Tuning a nanobody against a carrier domain-containing protein

The target is a carrier domain-containing protein, or one domain of it: MEAEESLRRRVEEALRRAIGAILPTVPPELVTGDKHLRDLGADSVDRIEIILDVTARLGVDEPMSSFSDIPDIDALVDRLSRAVGA

The starting binder is this nanobody, numbered sequentially along its chain: QVQLQESGGGLVQPGGSLRLSCAASGFTISTNNMYWVRQAPEKGLEWVSTIRERTGLTYYKDSVKGRFTVSRDNAKNTLYLQMNSLKPEDAAQYYCAKRGRGSYSDGSLEEVLSYRGQGTQVTVSS

A model of the two together, with the target as the first chain:
């Protein structure tokens, strides 16, 4: 329970840093779990860069295609958490 | 007029190195995010690398990470891709690119990176 919550928090922080690096004009308060990255104004190249940035921060060694078709940030955090835990 | 001209391609043996150049005119490289993309025969355009204008941060496709390095020379308005440890799967037409106008949140790579040069061919002999 606490280890899983700590991992999820670490993943969320890494993703927020990646979003901030790639989409620096997006206010942090608009980055909510129910949004897809496209809802923040990310195009296909931005989304590639965000995934690569966050997986590098987390040490995840999976192909970028493993993170396609994810409906929102909450689901992306869940998917990244499973990748880190694996 | 935005123009990009790639050069430096050629035939190289596996494990060899090439340095691609991209001369830009009509805009300033240092104030634009710049990209390398490639296309193998009968395949779609594939993203390779990014250098972000504001931060200088670089991103690479997983299969080229550690082997390729993107850089720029702002005084020459030129983008570079240093390619080391080349593999047969790296053989492709290489383009430098910049974003086009407009928002393409669901656009293809070709639609997002609509400014490209003629490309330069990289061939890796077996």
């Amino acid at each position: 329970m606490e280890a899983e919550e700590s991992l999820r928090r670490r993943v969320e922080e890494a993703l927020r840093r990646a979003i901030g690096a790639i989409l620096p004009t997006v206010p942090p308060e608009l980055v909510t779990g129910d949004k897809h990255l496209r809802d923040l104004g990310a195009d296909s190249v931005d989304r590639i860069e965000i995934i690569l940035d966050v997986t590098a921060r987390l040490g995840v060694d999976e192909p970028m295609s493993s993170f396609s078709d994810i409906p929102d940030i909450d689901a992306l955090v869940d998917r990244l958490s499973r990748a880190v835990g694996a | 007029q935005v123009q990009l001209q790639e050069s430096g391609g050629g035939l190289v043996q596996p494990g060899g190195s090439l340095r691609l150049s991209c001369a830009a005119s009509g805009f300033t490289i240092s104030t634009n995010n710049m990209y390398w993309v490639r296309q193998a025969p009968e395949k779609g355009l594939e993203w390779v690398s990014t250098i972000r204008e504001r931060t200088g941060l670089t991103y690479y496709k997983d299969s080229v990470k550690g082997r390729f390095t993107v850089s720029r020379d702002n005084a020459k308005n030129t983008l570079y891709l240093q390619m080391n440890s080349l593999k047969p799967e790296d053989a492709a037409q290489y383009y430098c690119a910049k974003r086009g106008r407009g928002s393409y949140s669901d656009g293809s790579l070709e639609e997002v990176l609509s400014y490209r040069g003629q490309g330069t061919q990289v061939t890796v002999s077996s």

All structures and binding changes described here are computed predictions, not laboratory measurements.

Trial 1. Should a binder with R52K, S105P and E111K take priority over the starting design?

Result: Yes, predicted binding rises, and this variant becomes the incumbent, the design that further changes build on. Binder K52 keeps the arginine's salt bridge to target E49 but gives up its contacts with target I22. P105, like the serine, hydrogen-bonds through its backbone to target R47, and position 111 makes no lasting contact either way. Proline may help by stiffening the CDR3 loop, though no single change can be credited.

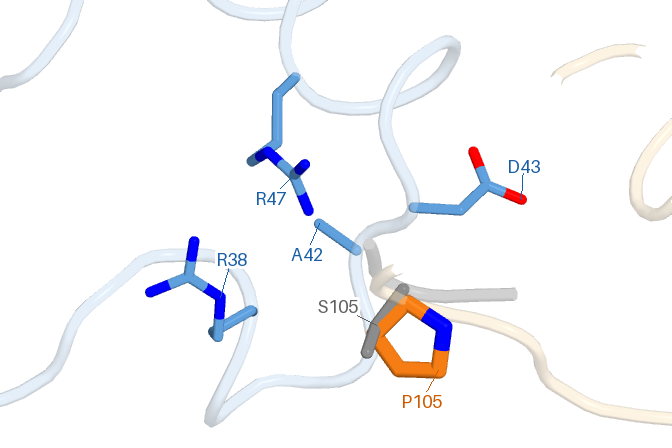
S105P is shown with the old side chain in gray, the new one in orange, and target R38, A42, D43 and R47 in blue. Throughout, dashed lines are the polar contacts of just the one model drawn; only those that persist from model to model count as bonds in the text.

Trial 2. Briefly, what do R99G, D106W and V112R do to binding?

Result: They impair predicted binding severely, and the incumbent stays. In the incumbent, R99 forms salt bridges with target D43 and D46, D106 pairs with target R38, and V112 rests against target D43. The variant has no reliable placement, plausibly because it removes complementary charges and crowds the loop with bulky side chains.

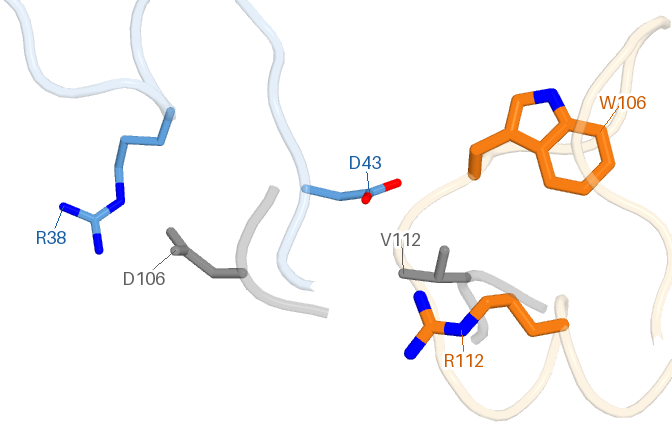
V112R and D106W are overlaid on the earlier pose, beside target R38 and D43.

Trial 3. Does a variant with Y35F and L57G bind better or worse than the incumbent?

Result: Far worse, by prediction, so it is dropped. Binder Y35 lies against target V45, while L57 only grazes target D53. With no dependable pose for the variant, it is unclear whether the missing tyrosine hydroxyl or a more flexible CDR2 matters more.

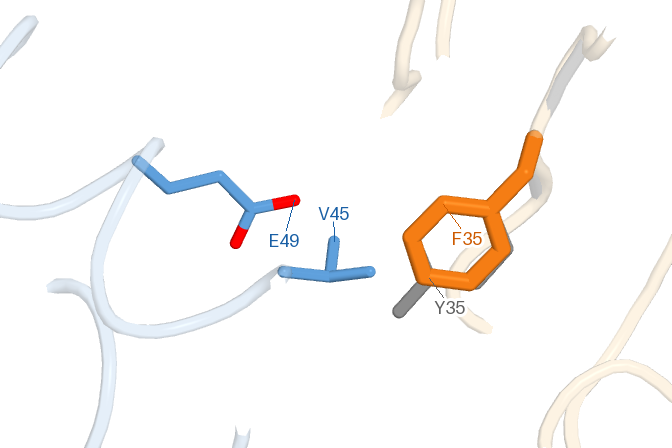
Y35F is shown with target V45 and E49.

Trial 4. Is binding preserved, improved or reduced following Y59R, R99L and G107E?

Result: Predicted binding is reduced, and the incumbent stands. The binder sits differently. Its Y59 lay against target E49, L52 and D53 and hydrogen-bonded to D53, whereas R59 reaches target I22 and D46. Binder L99 touches target D43 but cannot replace the arginine's salt bridges, a likely cost. Position 107 shifts from brushing target S44 to brushing M64, S65 and S68.

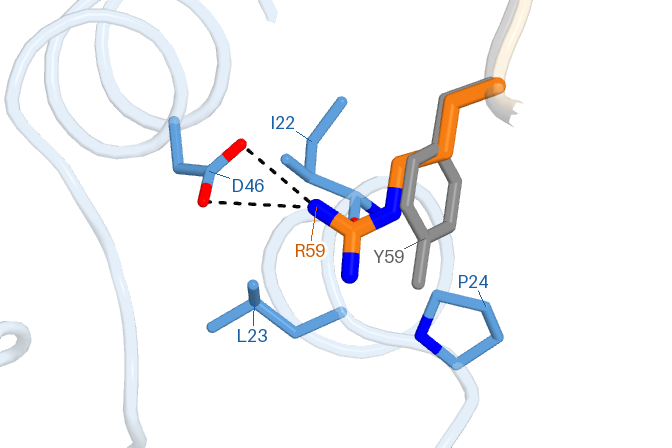
Y59R is shown in the new pose with target I22, L23, P24 and D46.

Trial 5. What do E53Y and L109I do to affinity?

Result: They raise predicted affinity, and both are carried forward. Binder position 53 makes no stable contact before or after. I109 lightly touches target S44, V45 and I48, where leucine brushed only V45. Nearby, binder G107 gains a backbone hydrogen bond to target S44, and V112 gains packing against target V45. The branched isoleucine may seat the loop better, but it is not tested alone.

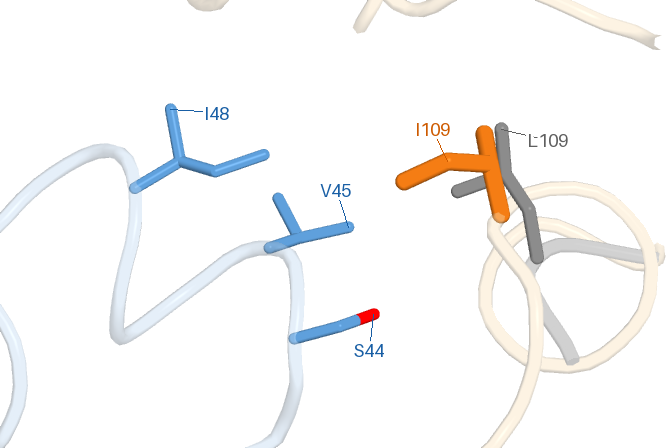
L109I is shown with target S44, V45 and I48.

Trial 6. How do K52I, G107D and S108T affect recognition of the target?

Result: Modelled recognition suffers, and the variant is set aside. I52 loses the salt bridge to target E49, and binder T50 and Y59 also lose their contacts with that glutamate. D107 and T108 meet target S44 much as their predecessors did. New contacts, including a hydrogen bond from binder Y35 to target E49, apparently do not make up for the lost charge pair.

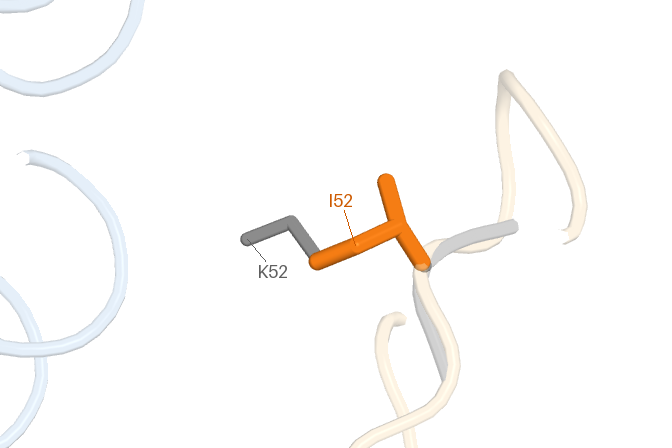
K52I is shown with the old binder overlaid on the new pose.

Trial 7. Should I29F and S114A be a priority when choosing binders to make?

Result: Yes, predicted binding rises, and both join the incumbent. Neither position 29 in CDR1 nor 114 in CDR3 holds a contact with the target, before or after, so the contacts do not explain the gain.

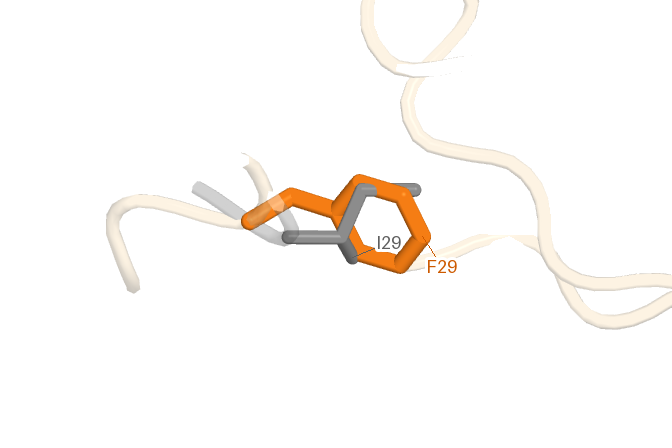
The binder's I29F change is shown close up.

Trial 8. In short, how does binding respond to P105G and I109L?

Result: It is predicted to fall sharply, so neither is kept. Binder G105 loses the backbone hydrogen bond to target R47 and merely skims D43, while L109 no longer reaches target I48. Trading rigid proline for flexible glycine may loosen CDR3, and the return to leucine may add to the loss.

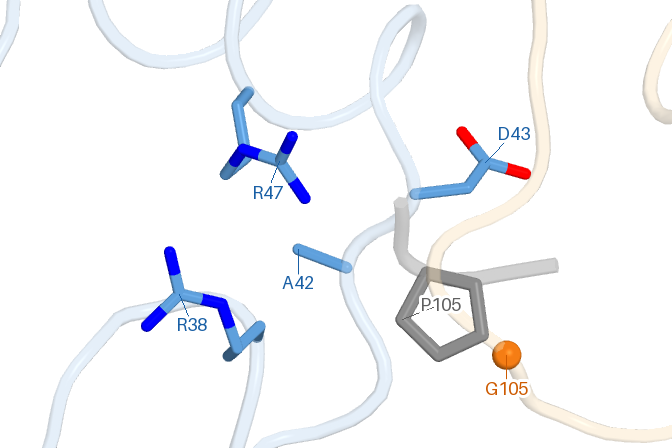
P105G is shown with target R38, A42, D43 and R47.

Trial 9. Would a variant with L57S and G107D bind better or worse than the incumbent?

Result: Better, by prediction, and it becomes the incumbent. S57 gives up a faint contact with target D53, and D107 keeps the backbone hydrogen bond to target S44. Binder S103 gains a hydrogen bond to target D43, and P105 now leans on target R38, suggesting a better-seated CDR3. G107D also appears in the losing trial 6, so a group's outcome is not a verdict on each member.

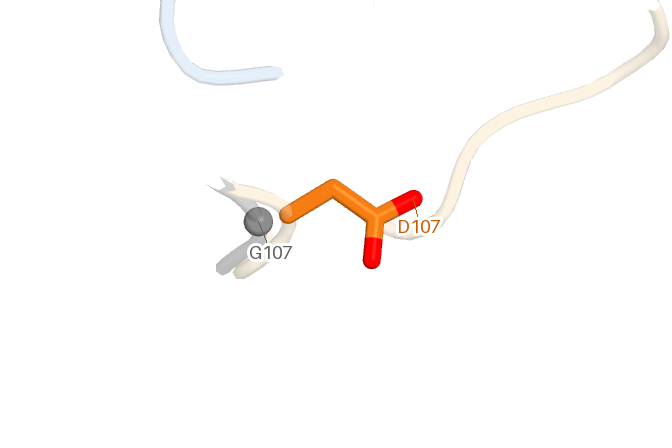
The binder's G107D change is shown close up.

Trial 10. Do D106Q and I109Y preserve, improve or reduce binding?

Result: They greatly reduce predicted binding and are discarded. Neutral Q106 loses the salt bridge to target R38. Y109 presses against target S44 and I48 and hydrogen-bonds to S44 through its backbone. Those closer contacts may be worth less than the charge pair, or the larger ring may itself strain the loop.

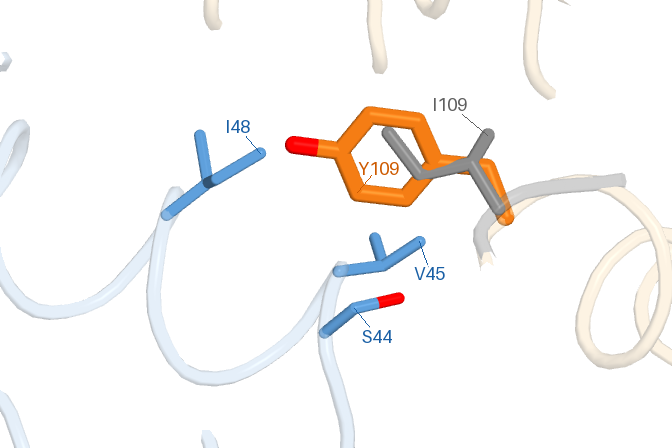
I109Y is shown with target S44, V45 and I48.

Trial 11. What happens to affinity with Y35H and S108H?

Result: Predicted affinity drops steeply, and the incumbent remains. Binder Y35 sat snugly against target V45, but the smaller, more polar histidine only grazes V45 and E49. H108 brushes target S44 as serine did. New packing by binder P105 and I109 brings no rescue. Together with trial 3, this suggests a preference for tyrosine at 35, though neither trial isolates it.

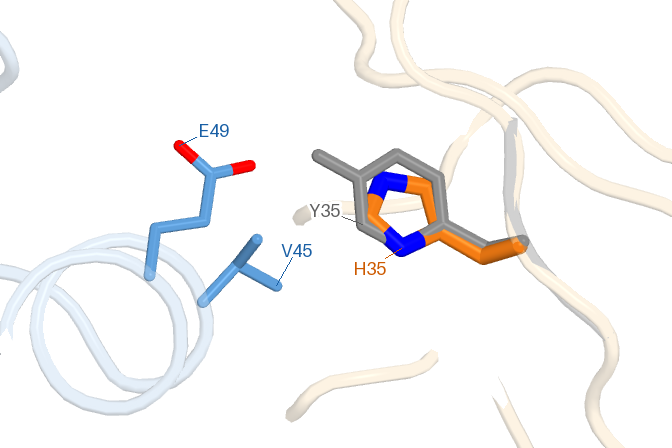
Y35H is shown in the new pose with target V45 and E49.

Trial 12. How well does the binder recognise the target after T50S and D107K?

Result: Less well, by prediction, so neither is adopted. S50 keeps the hydrogen bond to target E49 but, lacking threonine's methyl group, loses the packing. K107 retains the backbone bond to target S44, while binder S103 loses its bond to target D43. Either change could be responsible, and added packing by binder K52 and R54 does not offset the loss.

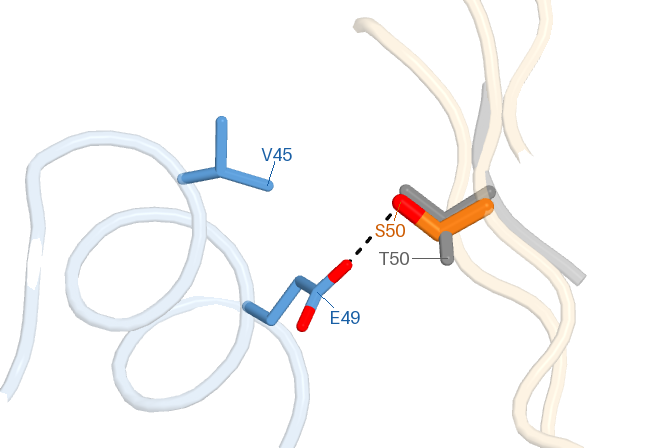
T50S is shown with target V45 and E49.

Trial 13. Do K52Y and P105E deserve priority?

Result: No, predicted binding falls a long way, and the incumbent holds. Y52 contacts target I22 and hydrogen-bonds to E49, but offers no positive charge. E105 loses proline's contacts with target R38 and R47. Binder D107 gains contacts with target D43 and S44, yet binder S103 and D106 lose their links to target D43 and R38, which suggests an unfavorable rearrangement of CDR3.

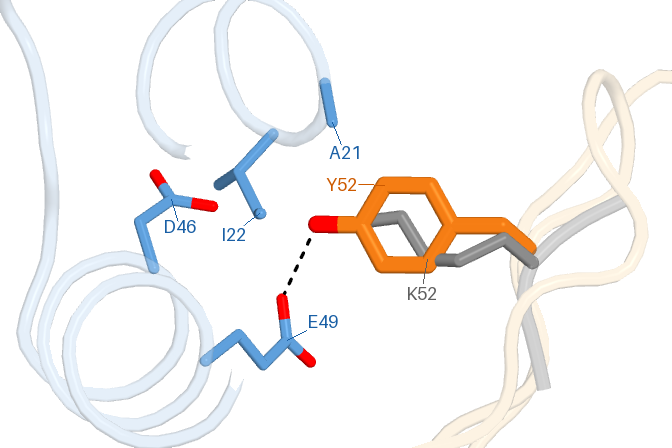
K52Y is shown with target A21, I22, D46 and E49.

Trial 14. Briefly, what is the effect of K52F, P105G and S108T?

Result: They badly impair modelled binding and are not kept. F52 lies against target I22 and E49 without a salt bridge, and binder Y59 loses touch with I22. G105 keeps its backbone bond to target R47 this time but loses the packing on R38. T108 still just brushes target S44. Lost charge and added loop flexibility are again plausible causes.

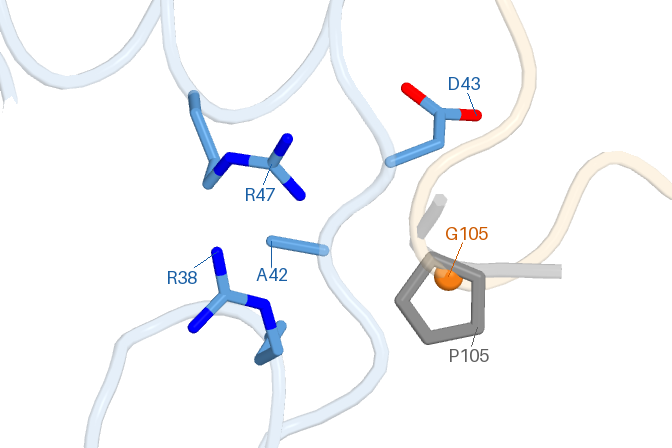
P105G is shown beside target R38, A42, D43 and R47.

Trial 15. Is a variant with Y59M and L113V a better or worse binder than the incumbent?

Result: It is predicted to be much worse and is rejected. In the incumbent, Y59 spans target I22, E49, L52 and D53 and hydrogen-bonds to D53, while L113 covers target V45. The variant cannot be placed reliably. Methionine lacks the ring and hydroxyl, and valine has less reach, so both patches may weaken.

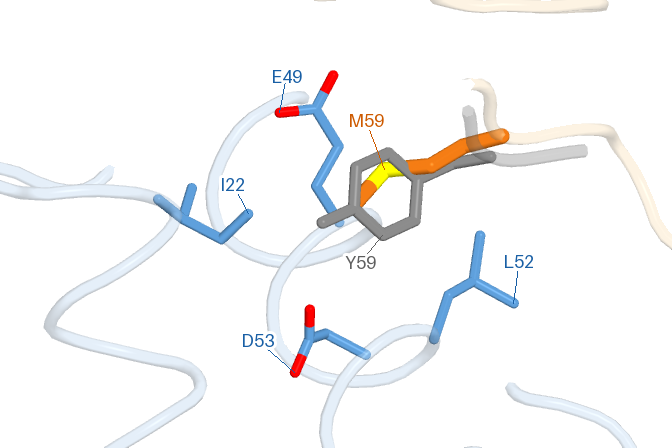
Y59M is shown with target I22, E49, L52 and D53.

Trial 16. After Y59R, Y104K and D106Q, is binding preserved, improved or reduced?

Result: Predicted binding is heavily reduced, leaving the incumbent in place. The changes remove the broadly packed ring of binder Y59, the Y104 ring that grazes target D43, and the charge that pairs D106 with target R38. No trustworthy pose emerges, but the loss agrees with earlier trials involving positions 59 and 106.

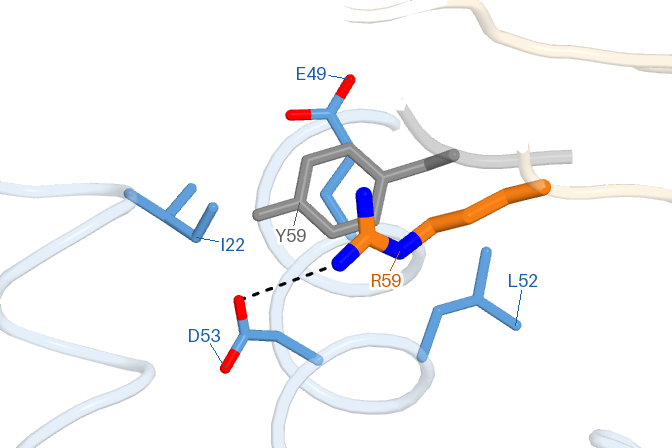
Y59R is shown with target I22, E49, L52 and D53.

Trial 17. What do I109R and V112A do to affinity for the target?

Result: They lower predicted affinity drastically, and neither is kept. Binder I109 sits lightly by target S44, V45 and I48, and V112 rests on target D43 and V45. The variant's position is too uncertain to read contacts from. Arginine may be ill suited to this largely nonpolar patch, and alanine too small to fill valine's place.

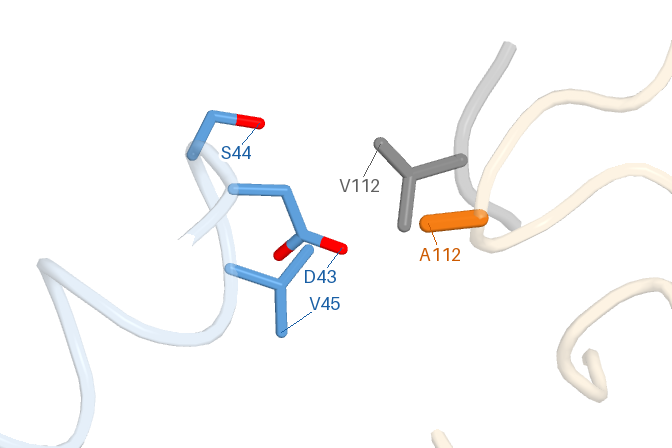
V112A is overlaid on the earlier pose, beside target D43, S44 and V45.

The best design comes from trial 9 and carries I29F, R52K, E53Y, L57S, S105P, G107D, L109I, E111K and S114A. It is predicted to bind far better than the start, and its sequence is: QVQLQESGGGLVQPGGSLRLSCAASGFTFSTNNMYWVRQAPEKGLEWVSTIKYRTGSTYYKDSVKGRFTVSRDNAKNTLYLQMNSLKPEDAAQYYCAKRGRGSYPDDSIEKVLAYRGQGTQVTVSS

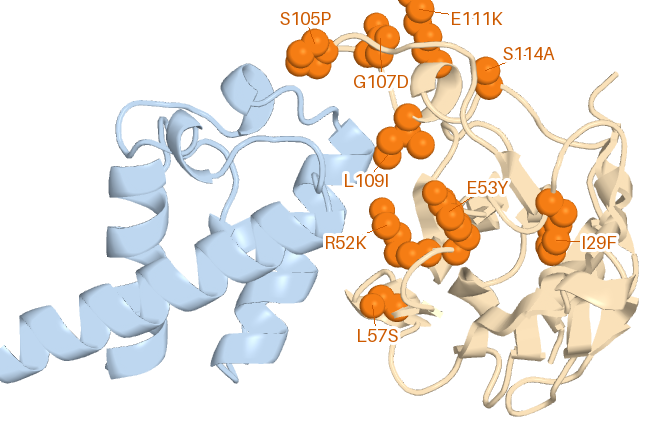
The final complex shows the target in pale blue, the binder in pale orange, and the side chains that differ from the start as orange spheres.

Against this target, the predictions favor matched charges: binder K52 for target E49, R99 for target D43 and D46, and D106 for target R38. They also favor tyrosine at binder position 59, combining broad packing with a hydrogen bond to target D53, and threonine at 50 against target E49. Binder Y35, V112 and L113 cover the nonpolar target V45, with I109 alongside, while framework W47 lies on target I48 and L52.

In CDR3, the favored arrangement has proline at 105, backbone hydrogen bonds from 105 and 107 to target R47 and S44, and S103 bonded to target D43. Variants fare worse in prediction when they neutralize the salt bridges, replace Y35 or Y59, remove the proline, shrink the side chains around target V45, or put a bulky or charged residue at 109. Because every trial combines changes, each of these preferences remains an inference.